User: Here are the two sequences.

Target, a Bacillaceae acetyltransferase: MMIRKAKKEDSNRLSDLAYKSKAYWGYSKEFLEKCKVDLTVTETYIENNLVYVIEESDEVIGFYSLSITERKLDALFIDPNYIGKGIGKLLWSHLLQQAKQLHIEDFTIDSDPYAEAFYLKMGAERIGEIQSTVFPERRLPLLCVKMEAV

Starting design, a 69-residue minibinder: VPRYAEMTDEEFRAYAEREGYEEVEREALRQLREEDPDSERLRNQLSYARRKRRREENGGMGGSEAAQF

Predicted starting complex, target first:
Amino acid sequence: MMIRKAKKEDSNRLSDLAYKSKAYWGYSKEFLEKCKVDLTVTETYIENNLVYVIEESDEVIGFYSLSITERKLDALFIDPNYIGKGIGKLLWSHLLQQAKQLHIEDFTIDSDPYAEAFYLKMGAERIGEIQSTVFPERRLPLLCVKMEAV
Amino acid sequence: VPRYAEMTDEEFRAYAEREGYEEVEREALRQLREEDPDSERLRNQLSYARRKRRREENGGMGGSEAAQF
């Protein structure tokens, strides 16, 4: 397994992975199609944000993205075939190492409800909620990671 | 420039889409900082506009539905 910085040519692979990973939790097809824009990783996004991928045998099996300017973890996704194998923790540890090197004091996460337990286990804390930009009635946990506490 | 906190959610969203998320984000931050620092409503309006602006700039990711394990 190897973690590397994303390249512009990863754009479609990361978008496909994000969609597949989101689908793992049983969301309807209609729900997923409305989220598709939020799940799209563009070349511009890769250029302007901190995006790292984890590979196994030349296959991208997960990635995360951190916006330094917004101090926000925008994405963390694992290939469904690799869930339960500690890949999420590996990506998380790498993320924290990068955040520390960049002197980020804290960052936030707009957590999917299904993912909240994972982030809390990794040391995040719930500080509120935000309204989904896709579904007006949907509220998402707003989590914070304080680098001194991790 | 209207007072955003006096709008309903529907009114604010329509206004923000019409006027542009970058401008609305800037003005919401100004109203929050300069007029009503404790307004939960302005904080939510700022949050919404910022995420919508980021989605537009990125042509994708940056909204609210992508931080999942």
């Amino acid at each position: 397994m190897m973690i590397r910085k994303a390249k512009k040519e990863d754009s479609n692979r990361l978008s496909d992975l994000a969609y597949k990973s989101k689908a793992y939790w049983g969301y309807s097809k209609e729900f997923l199609e409305k989220c598709k824009v939020d799940l799209t990783v563009t070349e511009t996004y890769i250029e302007n944000n901190l995006v790292y991928v984890i590979e196994e045998s030349d296959e991208v099996i997960g990635f995360y993205s951190l916006s330094i300017t917004e101090r926000k973890l925008d994405a963390l996704f694992i290939d469904p075939n690799y869930i339960g194998k500690g890949i999420g923790k590996l990506l998380w540890s790498h993320l924290l190492q990068q955040a520390k090197q960049l002197h980020i004091e804290d960052f936030t996460i707009d957590s999917d409800p299904y993912a909240e337990a994972f982030y809390l286990k990794m040391g995040a804390e719930r500080i509120g909620e935000i309204q989904s930009t896709v579904f007006p009635e949907r509220r998402l946990p707003l989590l914070c990671v304080k680098m001194e506490a991790v | 420039v209207p007072r955003y906190a006096e709008m309903t959610d529907e009114e604010f969203r329509a206004y923000a889409e019409r006027e542009g998320y970058e401008e609305v984000e800037r003005e919401a931050l100004r109203q929050l900082r300069e007029e009503d620092p404790d307004s939960e409503r302005l904080r939510n309006q700022l949050s919404y506009a910022r995420r919508k602006r980021r989605r537009e700039e990125n042509g994708g990711m940056g909204g609210s539905e992508a931080a999942q394990f």

Where does the binder sit?

Reply: Its third helix lies against target residues including D38, Y45, E70, D110 and T133, and its first helix touches target P136. Its C-terminal tail runs along the target's D74–I78 strand toward W25 and F118. All structures here are predictions, and every verdict on binding is computed from their interfaces, not measured. Each round is compared with the incumbent, the best design so far.

User: What happens with R53→L?

Reply: Binder R53, in the third helix, forms a salt bridge with target E70. The substitution is computed to be strongly unfavorable. No reliable binding pose emerges, plausibly because leucine cannot pair with that carboxylate. The starting design stays the incumbent.

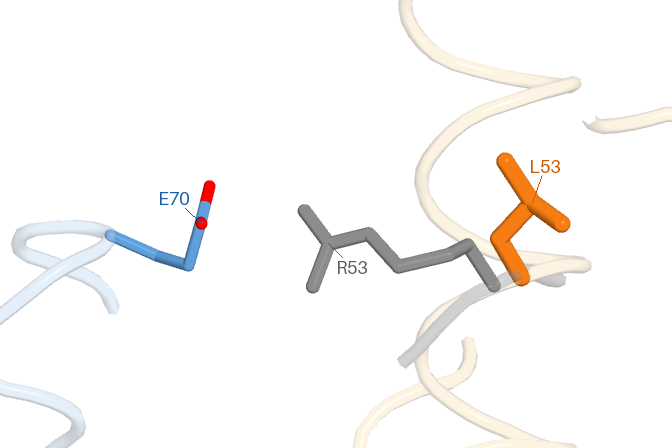
R53→L beside target E70, with the old side chain gray, the new one orange and target residues blue. The close-ups each come from a single predicted structure, whose polar contacts are dashed; the description keeps to bonds found in a majority of the models.

User: And E6→D?

Reply: Binder E6 sits in an early loop with no steady target contact. The change is computed to be about neutral and is not kept. Aspartate makes no steady contact either. A backbone hydrogen bond from binder F69 to target W25 disappears, at no apparent cost.

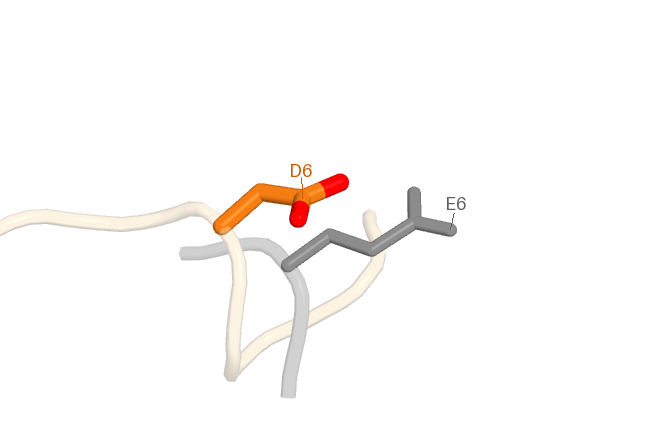
E6→D, with no target residue near enough to draw.

User: What about R55→E?

Reply: Binder R55, in the third helix, packs against target V37 and D38 and forms a salt bridge with D38. The variant underperforms badly in silico, with no dependable pose. Charge reversal probably turns attraction to D38 into repulsion.

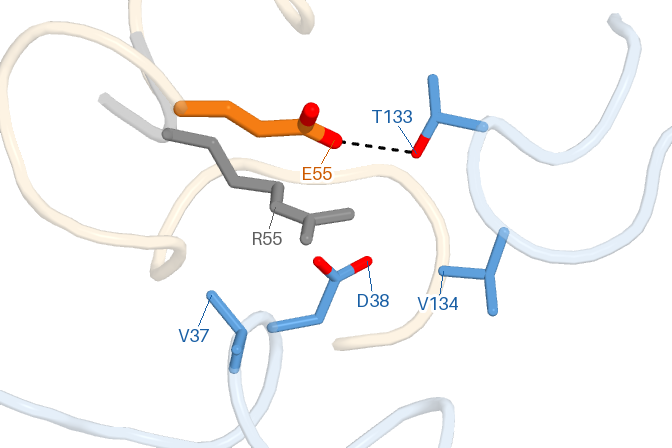
R55→E with target V37, D38, T133 and V134.

User: How does R51→N fare?

Reply: Binder R51, a helical turn earlier, pairs with target D110 and rests on I130 and T133, though it is near the positive K72. Asparagine is computed to be highly unfavorable. The complex is no longer confidently predicted, perhaps because a short neutral side chain supplies neither the reach nor the charge for D110.

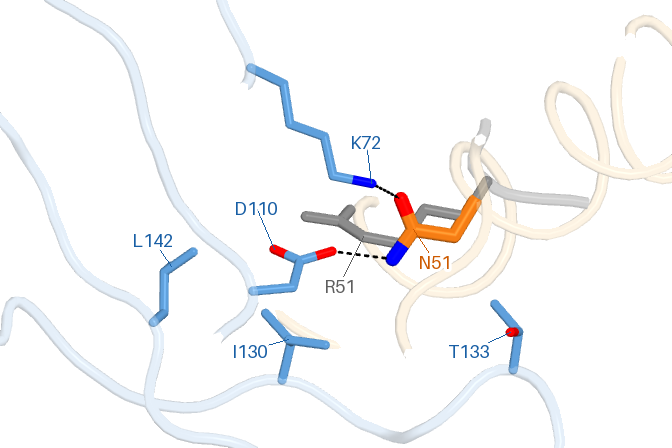
R51→N with target K72, D110, I130 and T133.

User: What if R55→E comes together with S64→A?

Reply: Binder R55 pairs with target D38, while S64, in the tail, hydrogen-bonds to target T133 and, through its backbone, to D38. The pair underperforms by a wide margin in silico and yields no reliable pose. R55→E does that alone, so the value of the serine hydroxyl remains unknown.

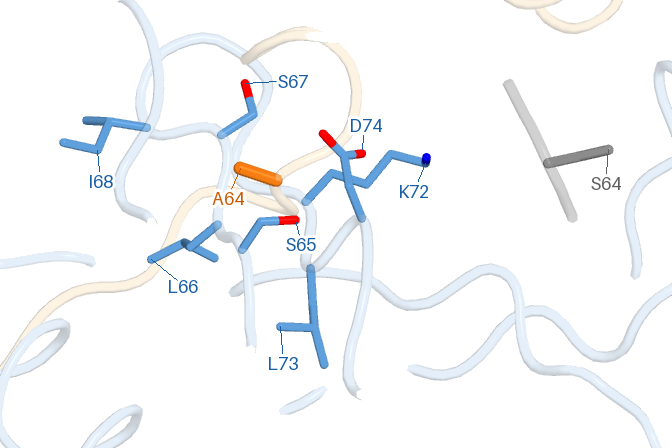
S64→A, with the variant laid onto the earlier design's pose, near target S65, S67, K72 and D74.

User: And R13→W with L29→K?

Reply: Binder R13, in the first helix, packs against target P136. L29, in the second, has no steady contact. This variant outperforms the starting design in silico and becomes the incumbent. W13 covers target T133, V134 and P136, while K29 stays out of contact. Binder D9 gains a hydrogen bond to target Q131, and binder M61 a backbone bond to target V37. A broad indole ring plausibly suits this largely nonpolar stretch of loop, but neither substitution is tested alone.

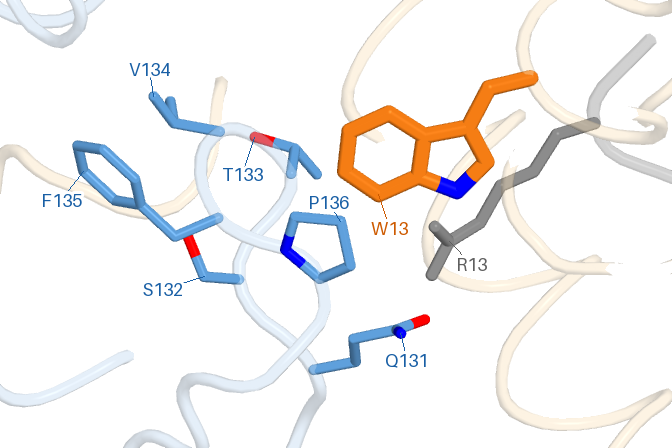
R13→W against the target loop around T133, V134, F135 and P136.

User: What do R50→K and E65→Q do together?

Reply: Binder R50 only grazes target E70. E65, in the tail, forms salt bridges with target K22 and R138, hydrogen-bonds to S132 and packs against C35, D38 and V134, with the acidic D112 nearby. The combination is computed to be very unfavorable, leaving no trustworthy pose. Losing the charge of E65 is the likelier cause, though this round cannot separate the two.

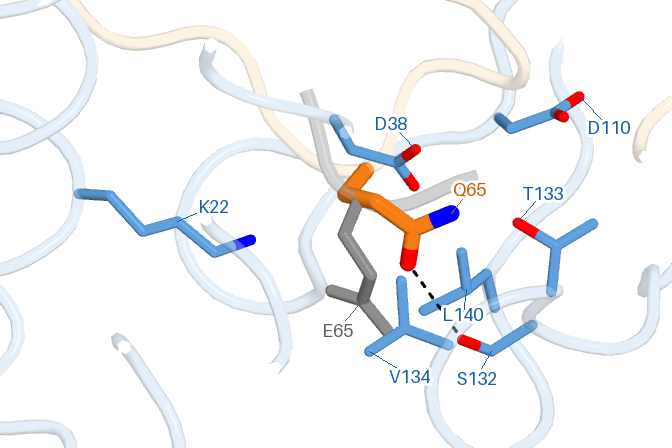
E65→Q with target K22, D38, S132 and V134.

User: What about S47→H?

Reply: Binder S47, in the third helix, lightly brushes target I130. Histidine underperforms the incumbent in silico. It does pack against I130, so the contacts don't explain the decline.

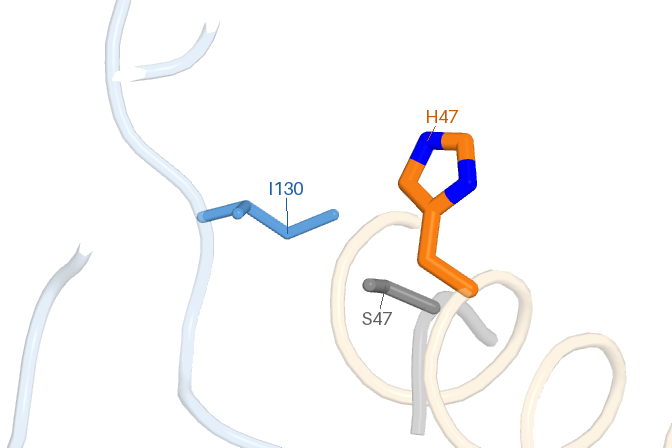
S47→H beside target I130.

User: And K52→M?

Reply: In the incumbent, binder K52 of the third helix makes only slight contact with target T133. Methionine is computed to be favorable and is carried forward. M52 packs against T133, and binder D9 now rests on target P136, although binder E40 comes near the like-charged target E129. An uncharged, flexible side chain may settle against the threonine methyl more easily than lysine does.

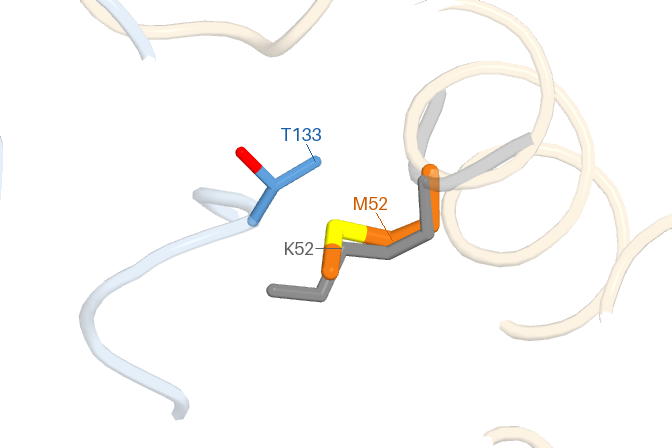
K52→M beside target T133.

User: How does R54→N turn out?

Reply: Binder R54, also in the third helix, forms a salt bridge with target D74, hydrogen-bonds to S67 and packs against E70, close to the positive K72. The variant outperforms the incumbent in silico and replaces it. N54 only skims S67, E70 and D74. Elsewhere, binder R51 packs against target K72, the backbone of binder G62 bonds to that lysine, and binder N58 bonds to target N48, while M52 loses its packing on T133. Relieving charge and crowding around K72 may be worth more than the salt bridge.

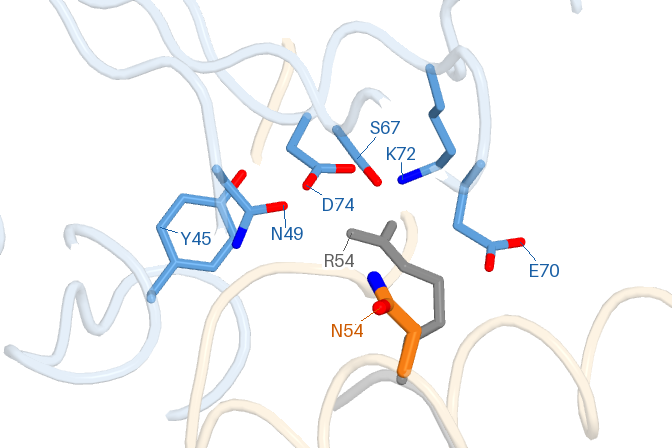
R54→N with target S67, E70, K72 and D74.

User: What about M61→F?

Reply: Binder M61, early in the tail, packs among target L39, T40, V41, Y45 and A75, with backbone hydrogen bonds to V37 and T40. Phenylalanine is computed to be strongly unfavorable. It adds packing against target D38, F63 and F77 but loses the backbone bond to T40. Binder M52 regains T133, yet the N58 and G62 bonds from the previous round vanish, as does W13's packing on target F135. The rigid ring probably fits only by displacing its neighbors.

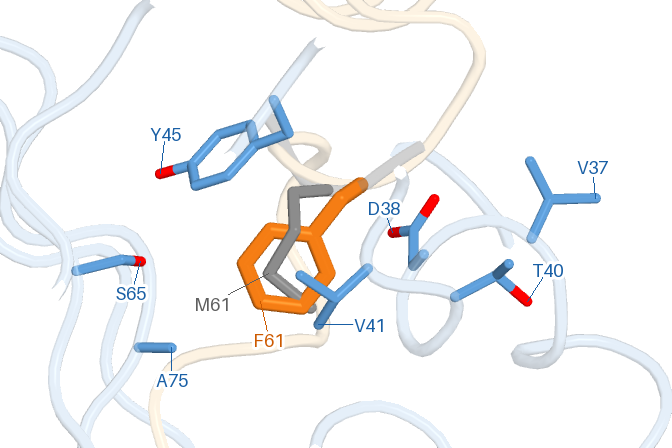
M61→F with target V37, T40, V41, Y45 and A75.

User: And E65→K by itself?

Reply: Binder E65 bridges target K22 and R138. Lysine underperforms severely in silico, and no confident pose remains. A positive charge between those partners would likely be repelled. This time the loss belongs to position 65 alone.

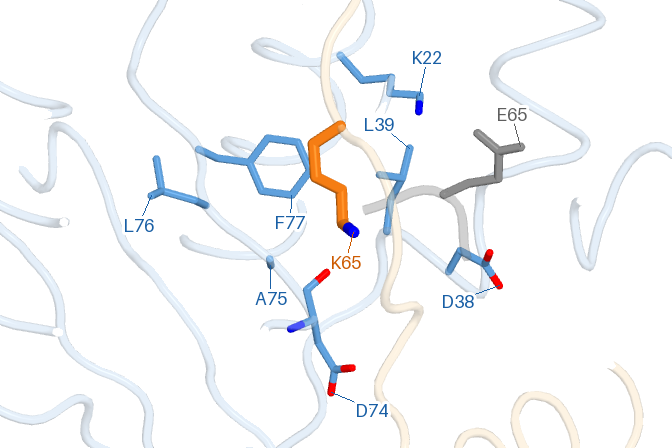
E65→K, with the variant laid onto the earlier design's pose, near target K22, D38, D74 and F77.

User: What happens with R51→S?

Reply: Binder R51 now packs against target K72 and T133 and still pairs with D110. Serine is computed to be unfavorable. The pose survives, with S51 just brushing K72 and T133 and binder S64 gaining packing on target S132. Like asparagine, serine gives up the salt bridge, which probably explains both losses. This one is milder, but the incumbent has changed in between, so the two are not directly comparable.

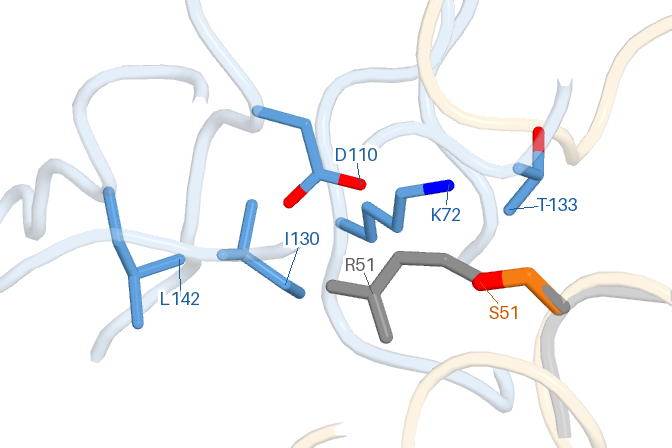
R51→S with target K72, D110, I130 and T133.

User: What about N44→L with N58→D?

Reply: Both lie in the binder's third helix. N44 packs against target Q131, while N58 rests on target Y45 and hydrogen-bonds to N48 and, through its backbone, to T42. Together they underperform heavily in silico, without a credible pose. Aspartate lacks the amide's hydrogen-bond donor, and leucine may suit polar Q131 poorly. Either could be responsible.

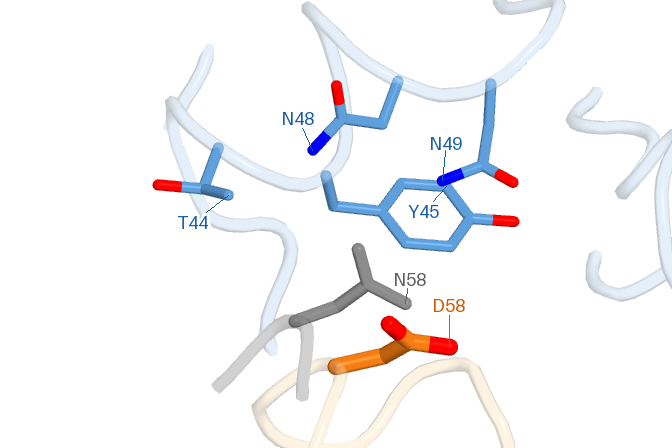
N58→D with target T44, Y45, N48 and N49.

User: And N54→L with E65→N?

Reply: Binder N54 lightly touches target S67, E70 and D74, and binder E65 pairs with target K22 and R138. The result is computed to be highly unfavorable, with no reliable pose. Every variant that removes the charge at 65 behaves this way, which points to E65→N, though leucine among polar neighbors could contribute.

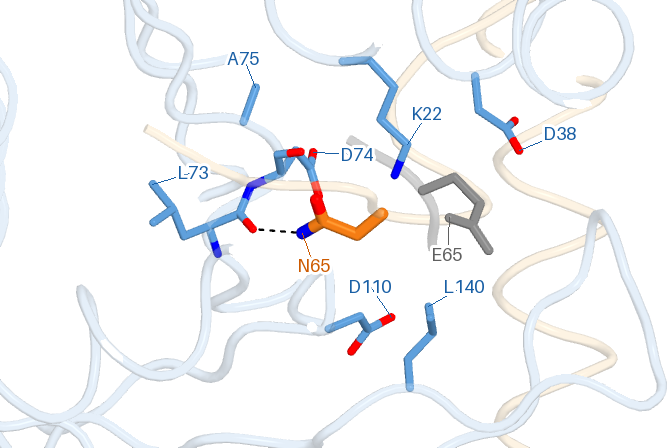
E65→N with target K22, D38, D74 and D110.

User: How do R55→W and F69→L fare?

Reply: Binder R55 packs against target V37 and pairs with D38. The terminal F69 nestles against target I78, G88 and F118, its backbone bonded to W25. The variant greatly underperforms in silico and has no dependable pose. Tryptophan forfeits the salt bridge, as glutamate does, and leucine may underfill the phenylalanine's site, but their shares cannot be separated.

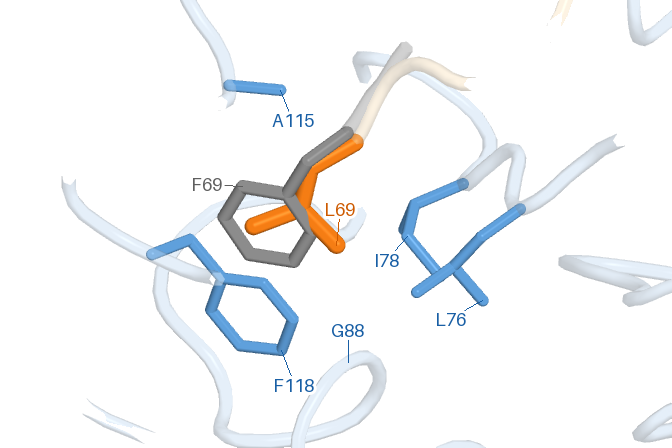
F69→L with target L76, I78, G88, A115 and F118.

User: What about G60→R?

Reply: Binder G60, just past the third helix, skims target V37, T40, T42 and Y45. Arginine is computed to be very unfavorable, and the prediction settles on no confident pose. There may be no room for a long side chain, or the turn into the tail may need glycine's backbone freedom.

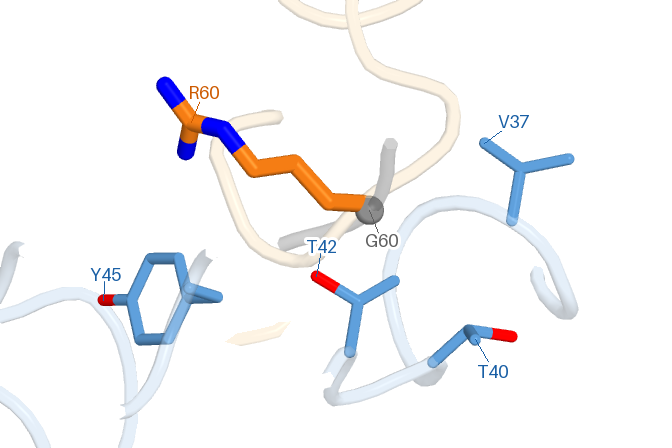
G60→R with target V37, T40, T42 and Y45.

User: And E57→L?

Reply: Binder E57, near the end of the third helix, makes only glancing contact with target T44. The variant performs about level with the incumbent in silico and is not kept. Leucine touches T44 just as lightly, suggesting that this position contributes little.

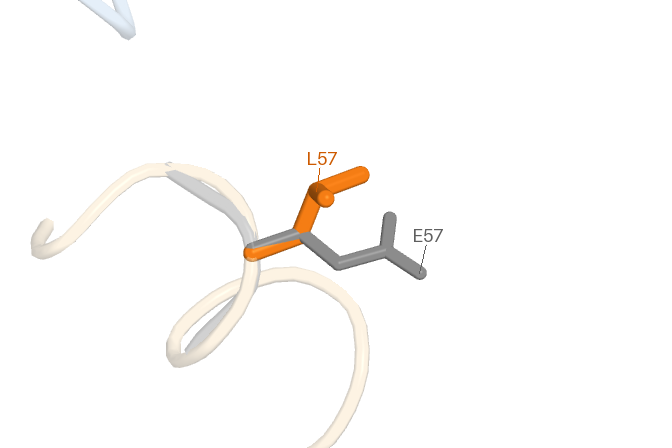
E57→L, with no target residue close enough to show.

User: Which design is best overall?

Reply: It is the one carrying R13→W, L29→K, K52→M and R54→N. It far outperforms the starting design in silico, and its interface is confidently predicted.

Final design: VPRYAEMTDEEFWAYAEREGYEEVEREAKRQLREEDPDSERLRNQLSYARRMRNREENGGMGGSEAAQF

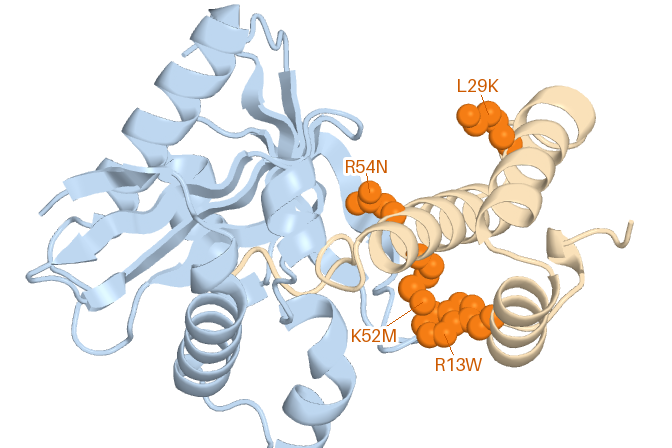
The final complex, with the target pale blue, the binder pale orange and the side chains that differ from the start as orange spheres.

User: So what does this target want from a binder?

Reply: The predictions favor well-placed charges: binder R51 for target D110, R53 for E70, R55 for D38, and E65 for K22 and R138. Every variant that neutralizes or reverses one of these loses ground. Binder position 54 is the exception, where a small neutral amide is preferred to arginine beside target K72.

In the tail, they favor glycine at binder position 60 and flexible methionine at 61, against target L39, V41 and Y45. Binder N58, S64 and F69 also make close contacts and are sensible to keep, although none is changed alone. Methionine is favored at 52, near target T133, and tryptophan at 13 appears to suit the target's T133–P136 loop, though it arrives together with K29. Binder positions 6 and 57 tolerate the substitutions tried.

The predictions argue against arginine at binder position 60, phenylalanine at 61 and histidine at 47. The last two add packing and still do worse, so extra contact alone is a poor guide to predicted binding.